Fitting a minibinder to a Lactococcus nuclear transport factor 2 family protein

The surface covered by this 68-residue minibinder was a stretch of beta strands and neighboring loops on a nuclear transport factor 2 family protein from Lactococcus. It offered hydrophobic side chains, several charged ones and some exposed backbone. Nothing was measured: all structures and outcomes here came from a structure prediction model.

Target sequence: MKLPKHIEQLLAAQANFDSKAYAANFAETAVVTDEGETYRGPAEIETWNRMTNANYHTVYKPVNFDEEKNVLTVEVSGTFPGSPIVLHQHYIFDAAGKIIKWEVL

Starting binder sequence: PKEYTKPEFKPLIILMRYLVRYIVFFGDYDEALKQIERLYNLIASPEQKEEFLKALVESFPEALKEKQ

Co-folded model of the target and the binder:
Amino acid sequence: MKLPKHIEQLLAAQANFDSKAYAANFAETAVVTDEGETYRGPAEIETWNRMTNANYHTVYKPVNFDEEKNVLTVEVSGTFPGSPIVLHQHYIFDAAGKIIKWEVL
Amino acid sequence: PKEYTKPEFKPLIILMRYLVRYIVFFGDYDEALKQIERLYNLIASPEQKEEFLKALVESFPEALKEKQ
């Protein structure tokens, strides 16, 4: 599966539960939306990822990437009820290829 | 914060809402609906099953507002 550079790096960081490396894939202006909350910029995104990892120990297994829609289909596992589940992550990139928006559909 | 045993079905509601958002945003419903059914079938309490179905119905207009 061919993935954008910062998605590949994001997945690698998540596999190690490395929230600093995870957040480094986001642009300074990036926005993450999760469960109705908004996290702006790498510092807030790092904190959000650290909390999510602590709560759920989330593991991503990429299934498919739709290059036209920038949607990564991912099997998500963790310590939450309903695990594993297939969810869809929507990405928007800046000109340098860094992530400026991340949300689950 | 006190450590309460929250109803475990609340995380299932959150997952269901994500699946509904995907259906509404992309019109791709077959796999997502099967997963919603699977989440529903994990619920043991008939009362919580009814609550899940009510939330499911309400999630579609919510997702439509977000799409705008």
């Amino acid at each position: 599966m061919k993935l954008p550079k910062h998605i590949e790096q994001l997945l690698a960081a998540q596999a190690n539960f490395d929230s600093k490396a995870y957040a480094a894939n986001f642009a300074e202006t990036a926005v993450v939306t999760d469960e109705g909350e908004t996290y702006r910029g790498p510092a807030e995104i790092e904190t959000w990822n650290r909390m999510t990892n602590a709560n759920y120990h989330t593991v991503y297994k990429p299934v498919n990437f739709d290059e036209e829609k920038n949607v990564l289909t991912v099997e998500v596992s963790g310590t939450f009820p309903g695990s594993p589940i297939v969810l869809h992550q929507h990405y928007i990139f800046d000109a340098a290829g860094k992530i400026i928006k991340w949300e689950v559909l | 914060p006190k450590e309460y045993t929250k109803p475990e079905f609340k995380p299932l509601i959150i997952l269901m809402r994500y699946l509904v958002r995907y259906i509404v945003f992309f019109g791709d419903y077959d796999e997502a609906l099967k997963q919603i059914e699977r989440l529903y079938n994990l619920i043991a309490s008939p009362e919580q099953k009814e609550e899940f179905l009510k939330a499911l119905v309400e999630s579609f207009p919510e997702a439509l507002k977000e799409k705008q």

The binder's first helix reached from the target's loop around Pro81 to its terminal Leu105, while the second lay beside target Ile85 and Val86. A script chose the swaps, and each trial applied them to the best design so far, the incumbent.

Trial 1 made Tyr22Phe/Gln35Gly. In the first helix, Tyr22 had rested against target His88 and Leu105; in the second, Gln35 had touched target Val86 and hydrogen-bonded to its backbone. The predicted verdict on binding was strongly unfavorable. The model could not place the variant with confidence. The missing hydroxyl, the missing amide or glycine's tendency to loosen a helix could each have contributed.

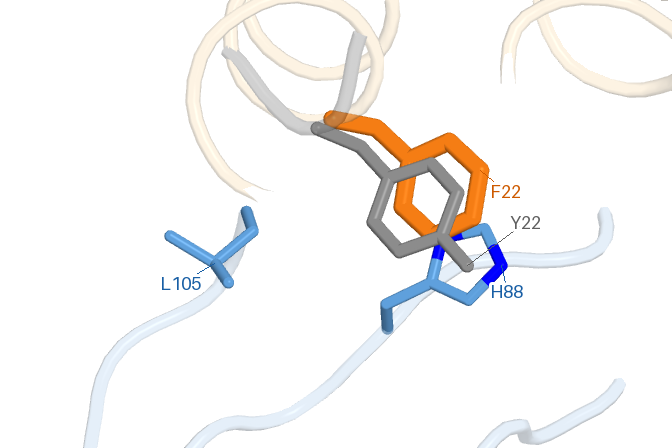
Tyr22Phe is overlaid on the earlier pose, with the old side chain gray, the new one orange, and target His88 and Leu105 blue. Only one of the repeated predictions is pictured each time, with dashes for its possible hydrogen bonds; only those that persist from model to model count as bonds in the text.

Trial 2 tried Ser59Ala in the third helix, where the serine had no lasting contact with the target. The binding outlook was computed to be about neutral, and the incumbent stayed. Alanine made no lasting contact either, which probably explained the tie. Elsewhere, binder Tyr18 lost its contact with target Leu87 at no evident cost.

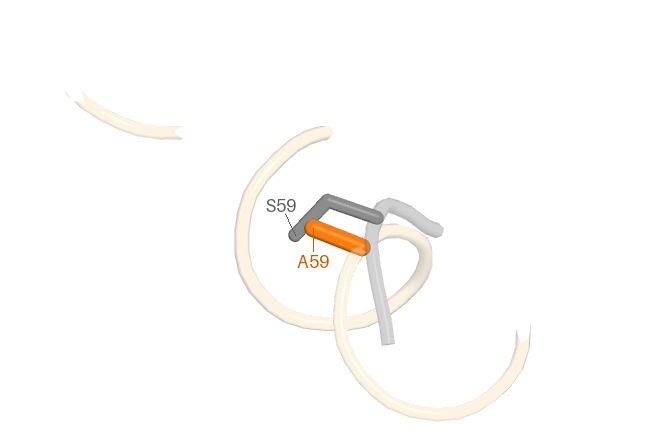
Ser59Ala is shown with no target residue near enough to draw.

Trial 3 combined Phe26Pro/Gln35Phe. Phe26, in the first helix, had lain against target Lys69, Val71 and Leu105, and Gln35 had bonded to the backbone of target Val86. The predicted consequence was greatly weakened binding. No reliable arrangement of the complex emerged. Proline may have distorted the helix, and a phenylalanine side chain cannot supply glutamine's hydrogen bond.

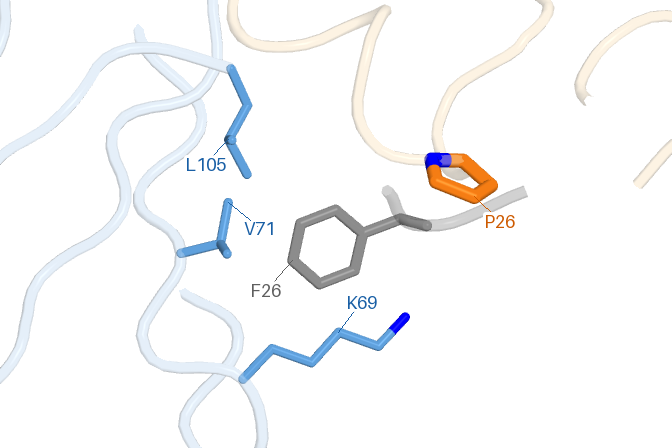
Phe26Pro is overlaid on the earlier pose beside target Lys69, Val71 and Leu105.

Trial 4 put Leu15Val/Tyr22Phe into the first helix. Leu15 had nestled among target Phe80, Gly82 and Ile85, while Tyr22 had met target His88 and Leu105. Of the two designs, the better predicted binder was the incumbent, by far. The variant's placement was uncertain. Valine is shorter than leucine and less suited to a helix, though Tyr22Phe, shared with trial 1, was also a suspect.

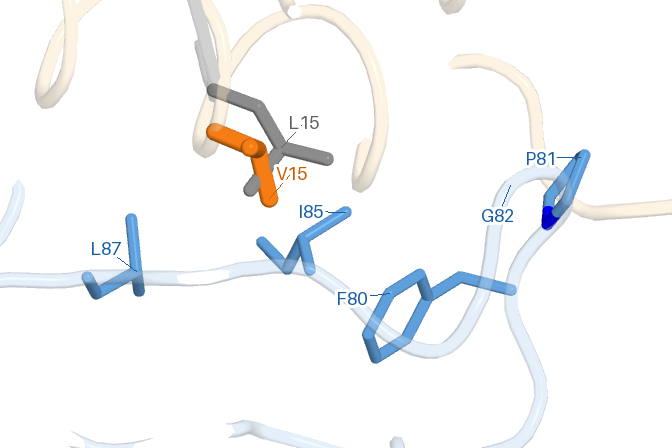
Leu15Val is shown with target Phe80, Pro81, Gly82, Ile85 and Leu87.

Trial 5 made Arg38Gln in the second helix, where the arginine had hydrogen-bonded to the backbone of target Gly82 and Pro84. Against the incumbent, the variant was predicted to lose heavily on binding. This swap alone left the model unsure where the binder belonged. Glutamine can form hydrogen bonds too, so the loop probably needed arginine's longer reach or its broad, positively charged tip, which suits backbone carbonyls.

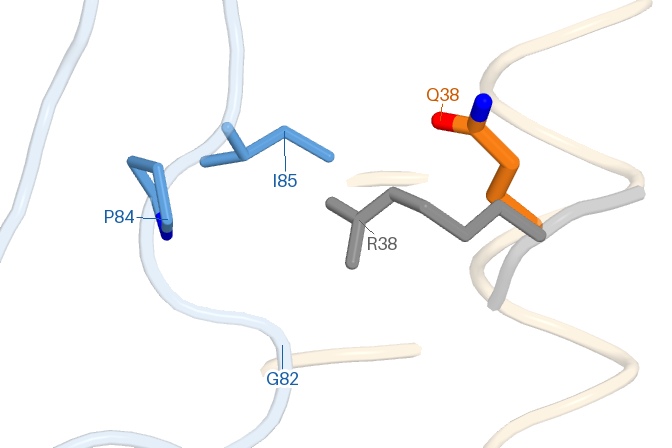
Arg38Gln is shown with target Gly82, Pro84 and Ile85.

Trial 6 tried Glu8Asn early in the first helix, where the glutamate had leaned on target Pro81. According to the model, binding moved neither clearly up nor down, so the swap was not kept. Asparagine only grazed that proline, suggesting that the original contact had contributed little.

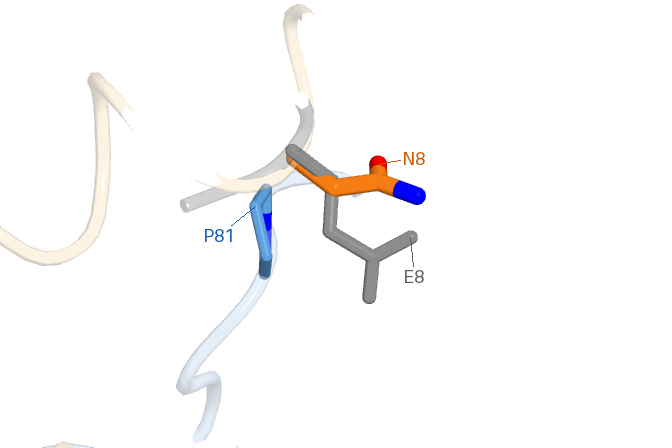
Glu8Asn is shown with target Pro81.

Trial 7 made Phe26Ile, replacing the ring that had touched target Lys69, Val71 and Leu105. The predicted verdict on binding was favorable, and the variant became the incumbent. Isoleucine stayed against target Lys69 and Leu105 but gave up Val71. A more compact hydrophobic side chain may have fitted this edge more comfortably, although the contacts alone did not explain the gain.

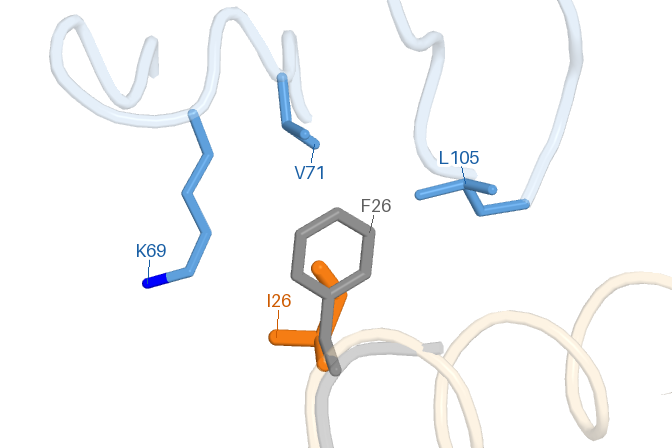
Phe26Ile is shown with target Lys69, Val71 and Leu105.

Trial 8 added Ile14Leu/Gln35His to the binder now carrying Ile26. Ile14, in the first helix, had touched target Glu35, and binder Gln35 had bonded to the backbone of target Val86. The computed binding outlook was strongly negative. The variant could not be positioned reliably. Histidine's ring may have been unable to reproduce glutamine's bonding geometry, but leucine's different shape could also have mattered.

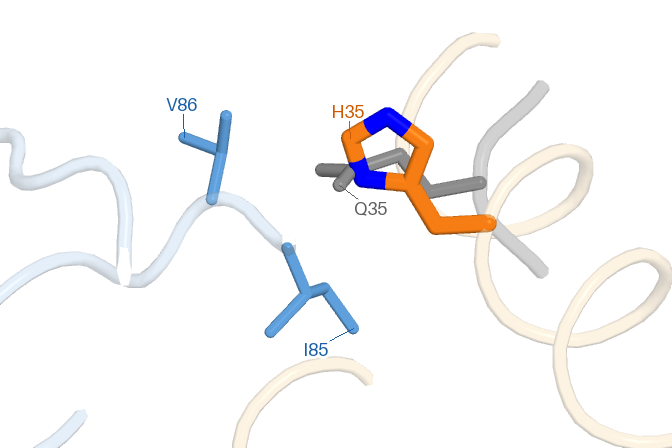
Gln35His is shown with target Ile85 and Val86.

Trial 9 placed Gln35Pro/Leu39Ile in the second helix, where Gln35 had engaged target Val86 and Leu39 had sat against target Ile85. The modelled consequence was much weaker binding. There was no trustworthy complex to inspect. Proline removed the bonding side chain and probably disturbed the helix, while the effect of isoleucine could not be separated out.

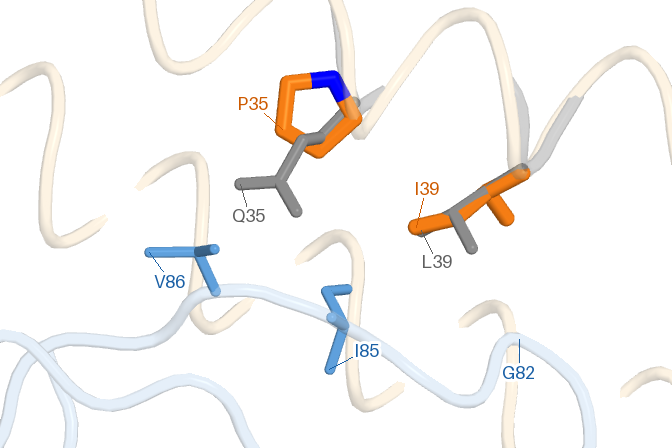
Gln35Pro/Leu39Ile is overlaid on the earlier pose beside target Gly82, Ile85 and Val86.

Trial 10 made Gln35Val/Leu42His in the same helix. Gln35 had held the backbone of target Val86, whereas Leu42 had only brushed target Gly82. Between variant and incumbent, the incumbent was expected to bind far better. Again the model found no convincing placement. Every variant lacking binder Gln35 had fared badly, which pointed to its hydrogen bond, but each had also carried a second swap.

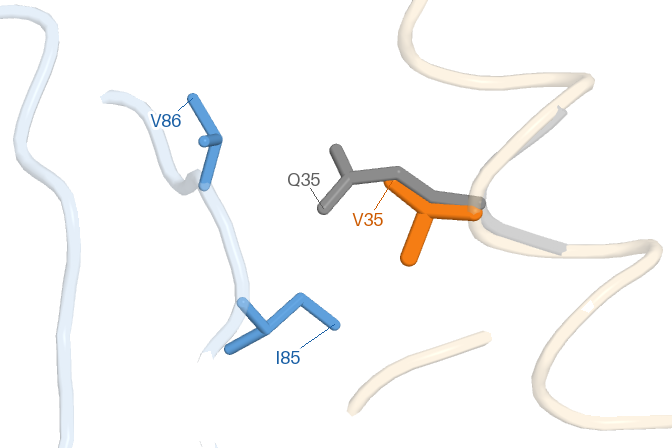
Gln35Val is overlaid on the earlier pose beside target Ile85 and Val86.

Trial 11 paired Pro11Ile/Ile26Pro, toward opposite ends of the first helix. Pro11 had touched target Pro81, and Ile26 had touched target Lys69 and Leu105. Against the incumbent, the pair lost by a wide margin in predicted binding. Its contacts were too uncertain to read. As in trial 3, proline at binder position 26 might have disrupted the helix, though neither trial tested it alone.

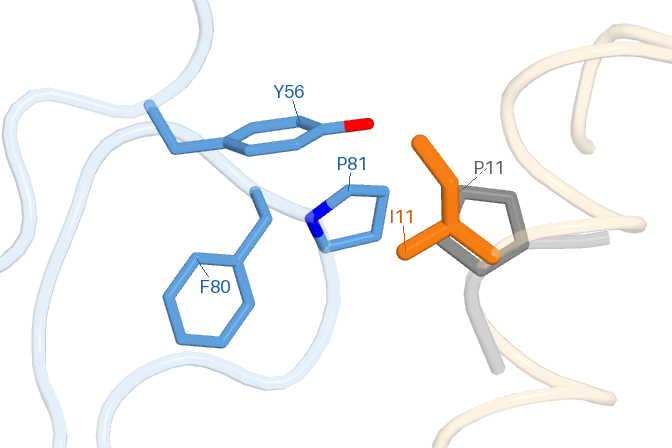
Pro11Ile is overlaid on the earlier pose beside target Tyr56, Phe80 and Pro81.

Trial 12 tried Phe25Leu in the first helix, where the ring had rested on target Leu105. According to the model, binding moved downward from the incumbent. The new leucine scarcely reached that residue, so the larger aromatic side chain probably supplied useful hydrophobic contact.

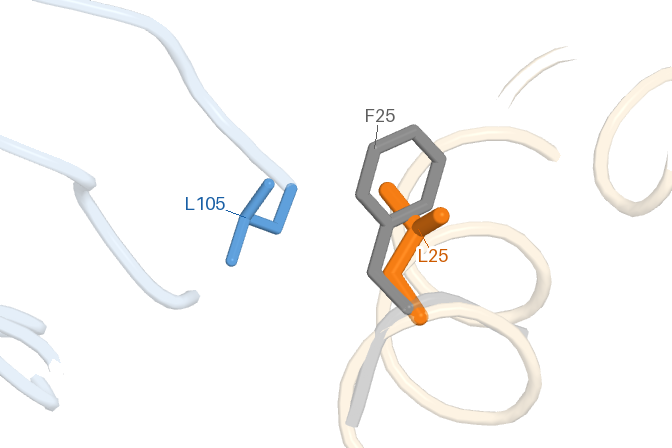
Phe25Leu is shown with target Leu105.

Trial 13 combined Leu19Phe/Ile26Glu in the first helix. Leu19 had lightly touched target Ile85, Val86 and Leu87, and Ile26 had lain against target Lys69 and Leu105. The computed verdict on binding was strongly unfavorable. No dependable binding position emerged. Phenylalanine may have crowded the target's strand, or glutamate may have been a poor neighbor for target Leu105 despite the lysine nearby.

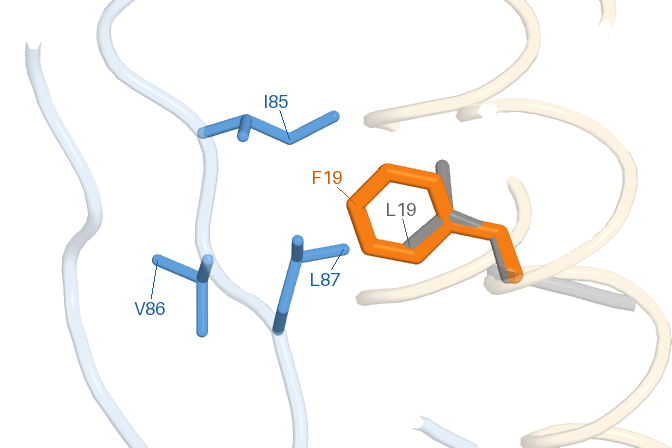
Leu19Phe is overlaid on the earlier pose beside target Ile85, Val86 and Leu87.

Trial 14 made Tyr22Ala/Leu39Gly. Tyr22 had met target His88 and Leu105, and Leu39 had met target Ile85. The predicted binding outlook was sharply negative. The model could not settle the variant on the target. Both swaps removed much of the surface available for packing, a plausible cause, and glycine may also have weakened the second helix.

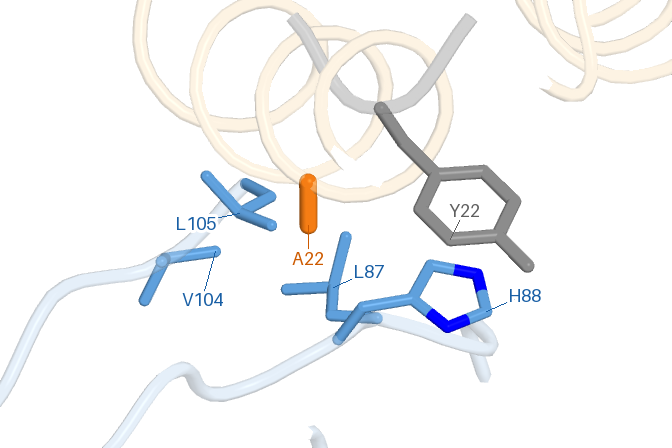
Tyr22Ala is overlaid on the earlier pose beside target Leu87, His88, Val104 and Leu105.

Trial 15 paired Pro11Ile/Tyr18Lys in the first helix. Pro11 had touched target Pro81. Tyr18 had hydrogen-bonded to target Asp34 and the backbone of target Glu35, while leaning on target Val104 and Leu105. The predicted consequence was strengthened binding, and both swaps passed into a new incumbent.

Binder Ile11 now touched target Tyr56 as well as Pro81. Binder Lys18 formed a salt bridge with target Asp34 and lay against target Leu87 and Val104, a natural arrangement for a hydrocarbon chain with a charged tip. Elsewhere, binder Tyr4 settled against target Pro81, and binder Leu19 against target Ile85. The charge pairing, the added packing or both could have produced the gain. Since Pro11Ile was accommodated here, Ile26Pro became the likelier cause of the loss in trial 11.

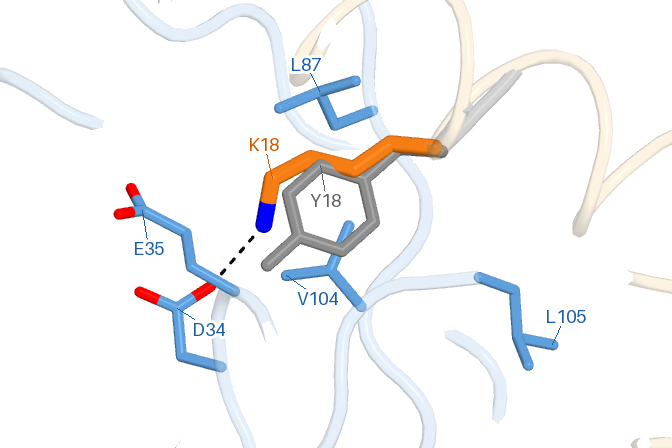
Tyr18Lys is shown with target Asp34, Glu35, Leu87, Val104 and Leu105.

Trial 16 made Glu3Asp/Pro61Ala, in the binder's opening loop and third helix respectively. Neither old residue had kept regular contact with the target. Of the two designs, the better predicted binder was the incumbent. The new residues made no regular contact either, yet binder Arg21 lost its salt bridge with target Glu103 and its hydrogen bond to the backbone of target Val104, and binder Phe25 came off target Leu105. An indirect shift in the binder's shape or position was possible, but the contacts did not show how it would arise.

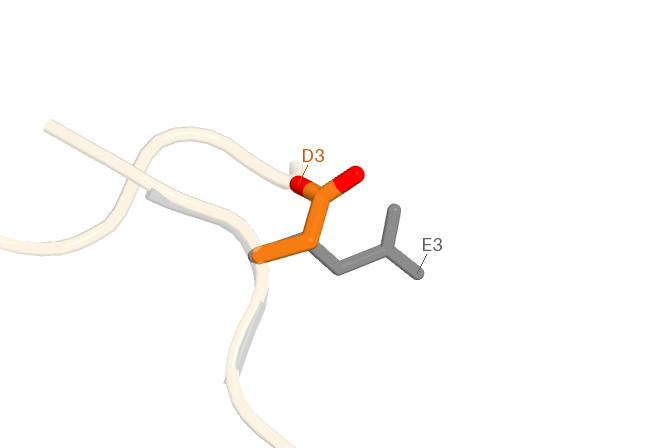
Glu3Asp is shown with no target residue near enough to draw.

The best design overall came from trial 15 and carried Pro11Ile/Tyr18Lys/Phe26Ile. It was predicted to bind far better than the starting design, and its interface was modelled with confidence.

Final binder sequence: PKEYTKPEFKILIILMRKLVRYIVFIGDYDEALKQIERLYNLIASPEQKEEFLKALVESFPEALKEKQ

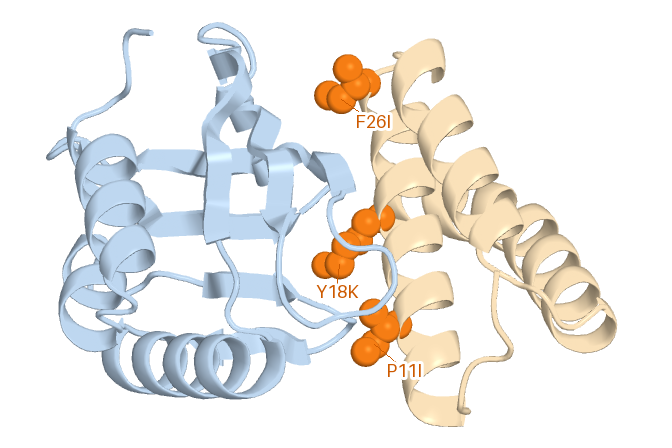
The whole final complex is shown with the target pale blue, the binder pale orange and the side chains from Pro11Ile/Tyr18Lys/Phe26Ile as orange spheres.

For this target, the predictions favored hydrophobic packing held in place by long polar side chains. Binder Ile11, Leu12 and Leu15 covered the target's loop at Phe80 and Pro81, while binder Leu19 and Leu39 met target Ile85. Around target Leu105, the favored binder kept Tyr22, with an aromatic ring at position 25 and a compact hydrophobic residue at 26. Binder Lys18 and Arg21 paired with the target's acidic Asp34 and Glu103, and binder Gln35 and Arg38 bonded to exposed target backbone. Single swaps supported Phe25, Ile26 and Arg38 most directly; the rest relied on paired swaps or modelled contacts.

The predictions argued against shortening binder Arg38 or shrinking Phe25. With less certainty about the individual cause, they also disfavored replacing binder Gln35 or Tyr22, introducing proline or glycine at the helical interface positions tested, and assuming that residues away from the target could always be changed freely.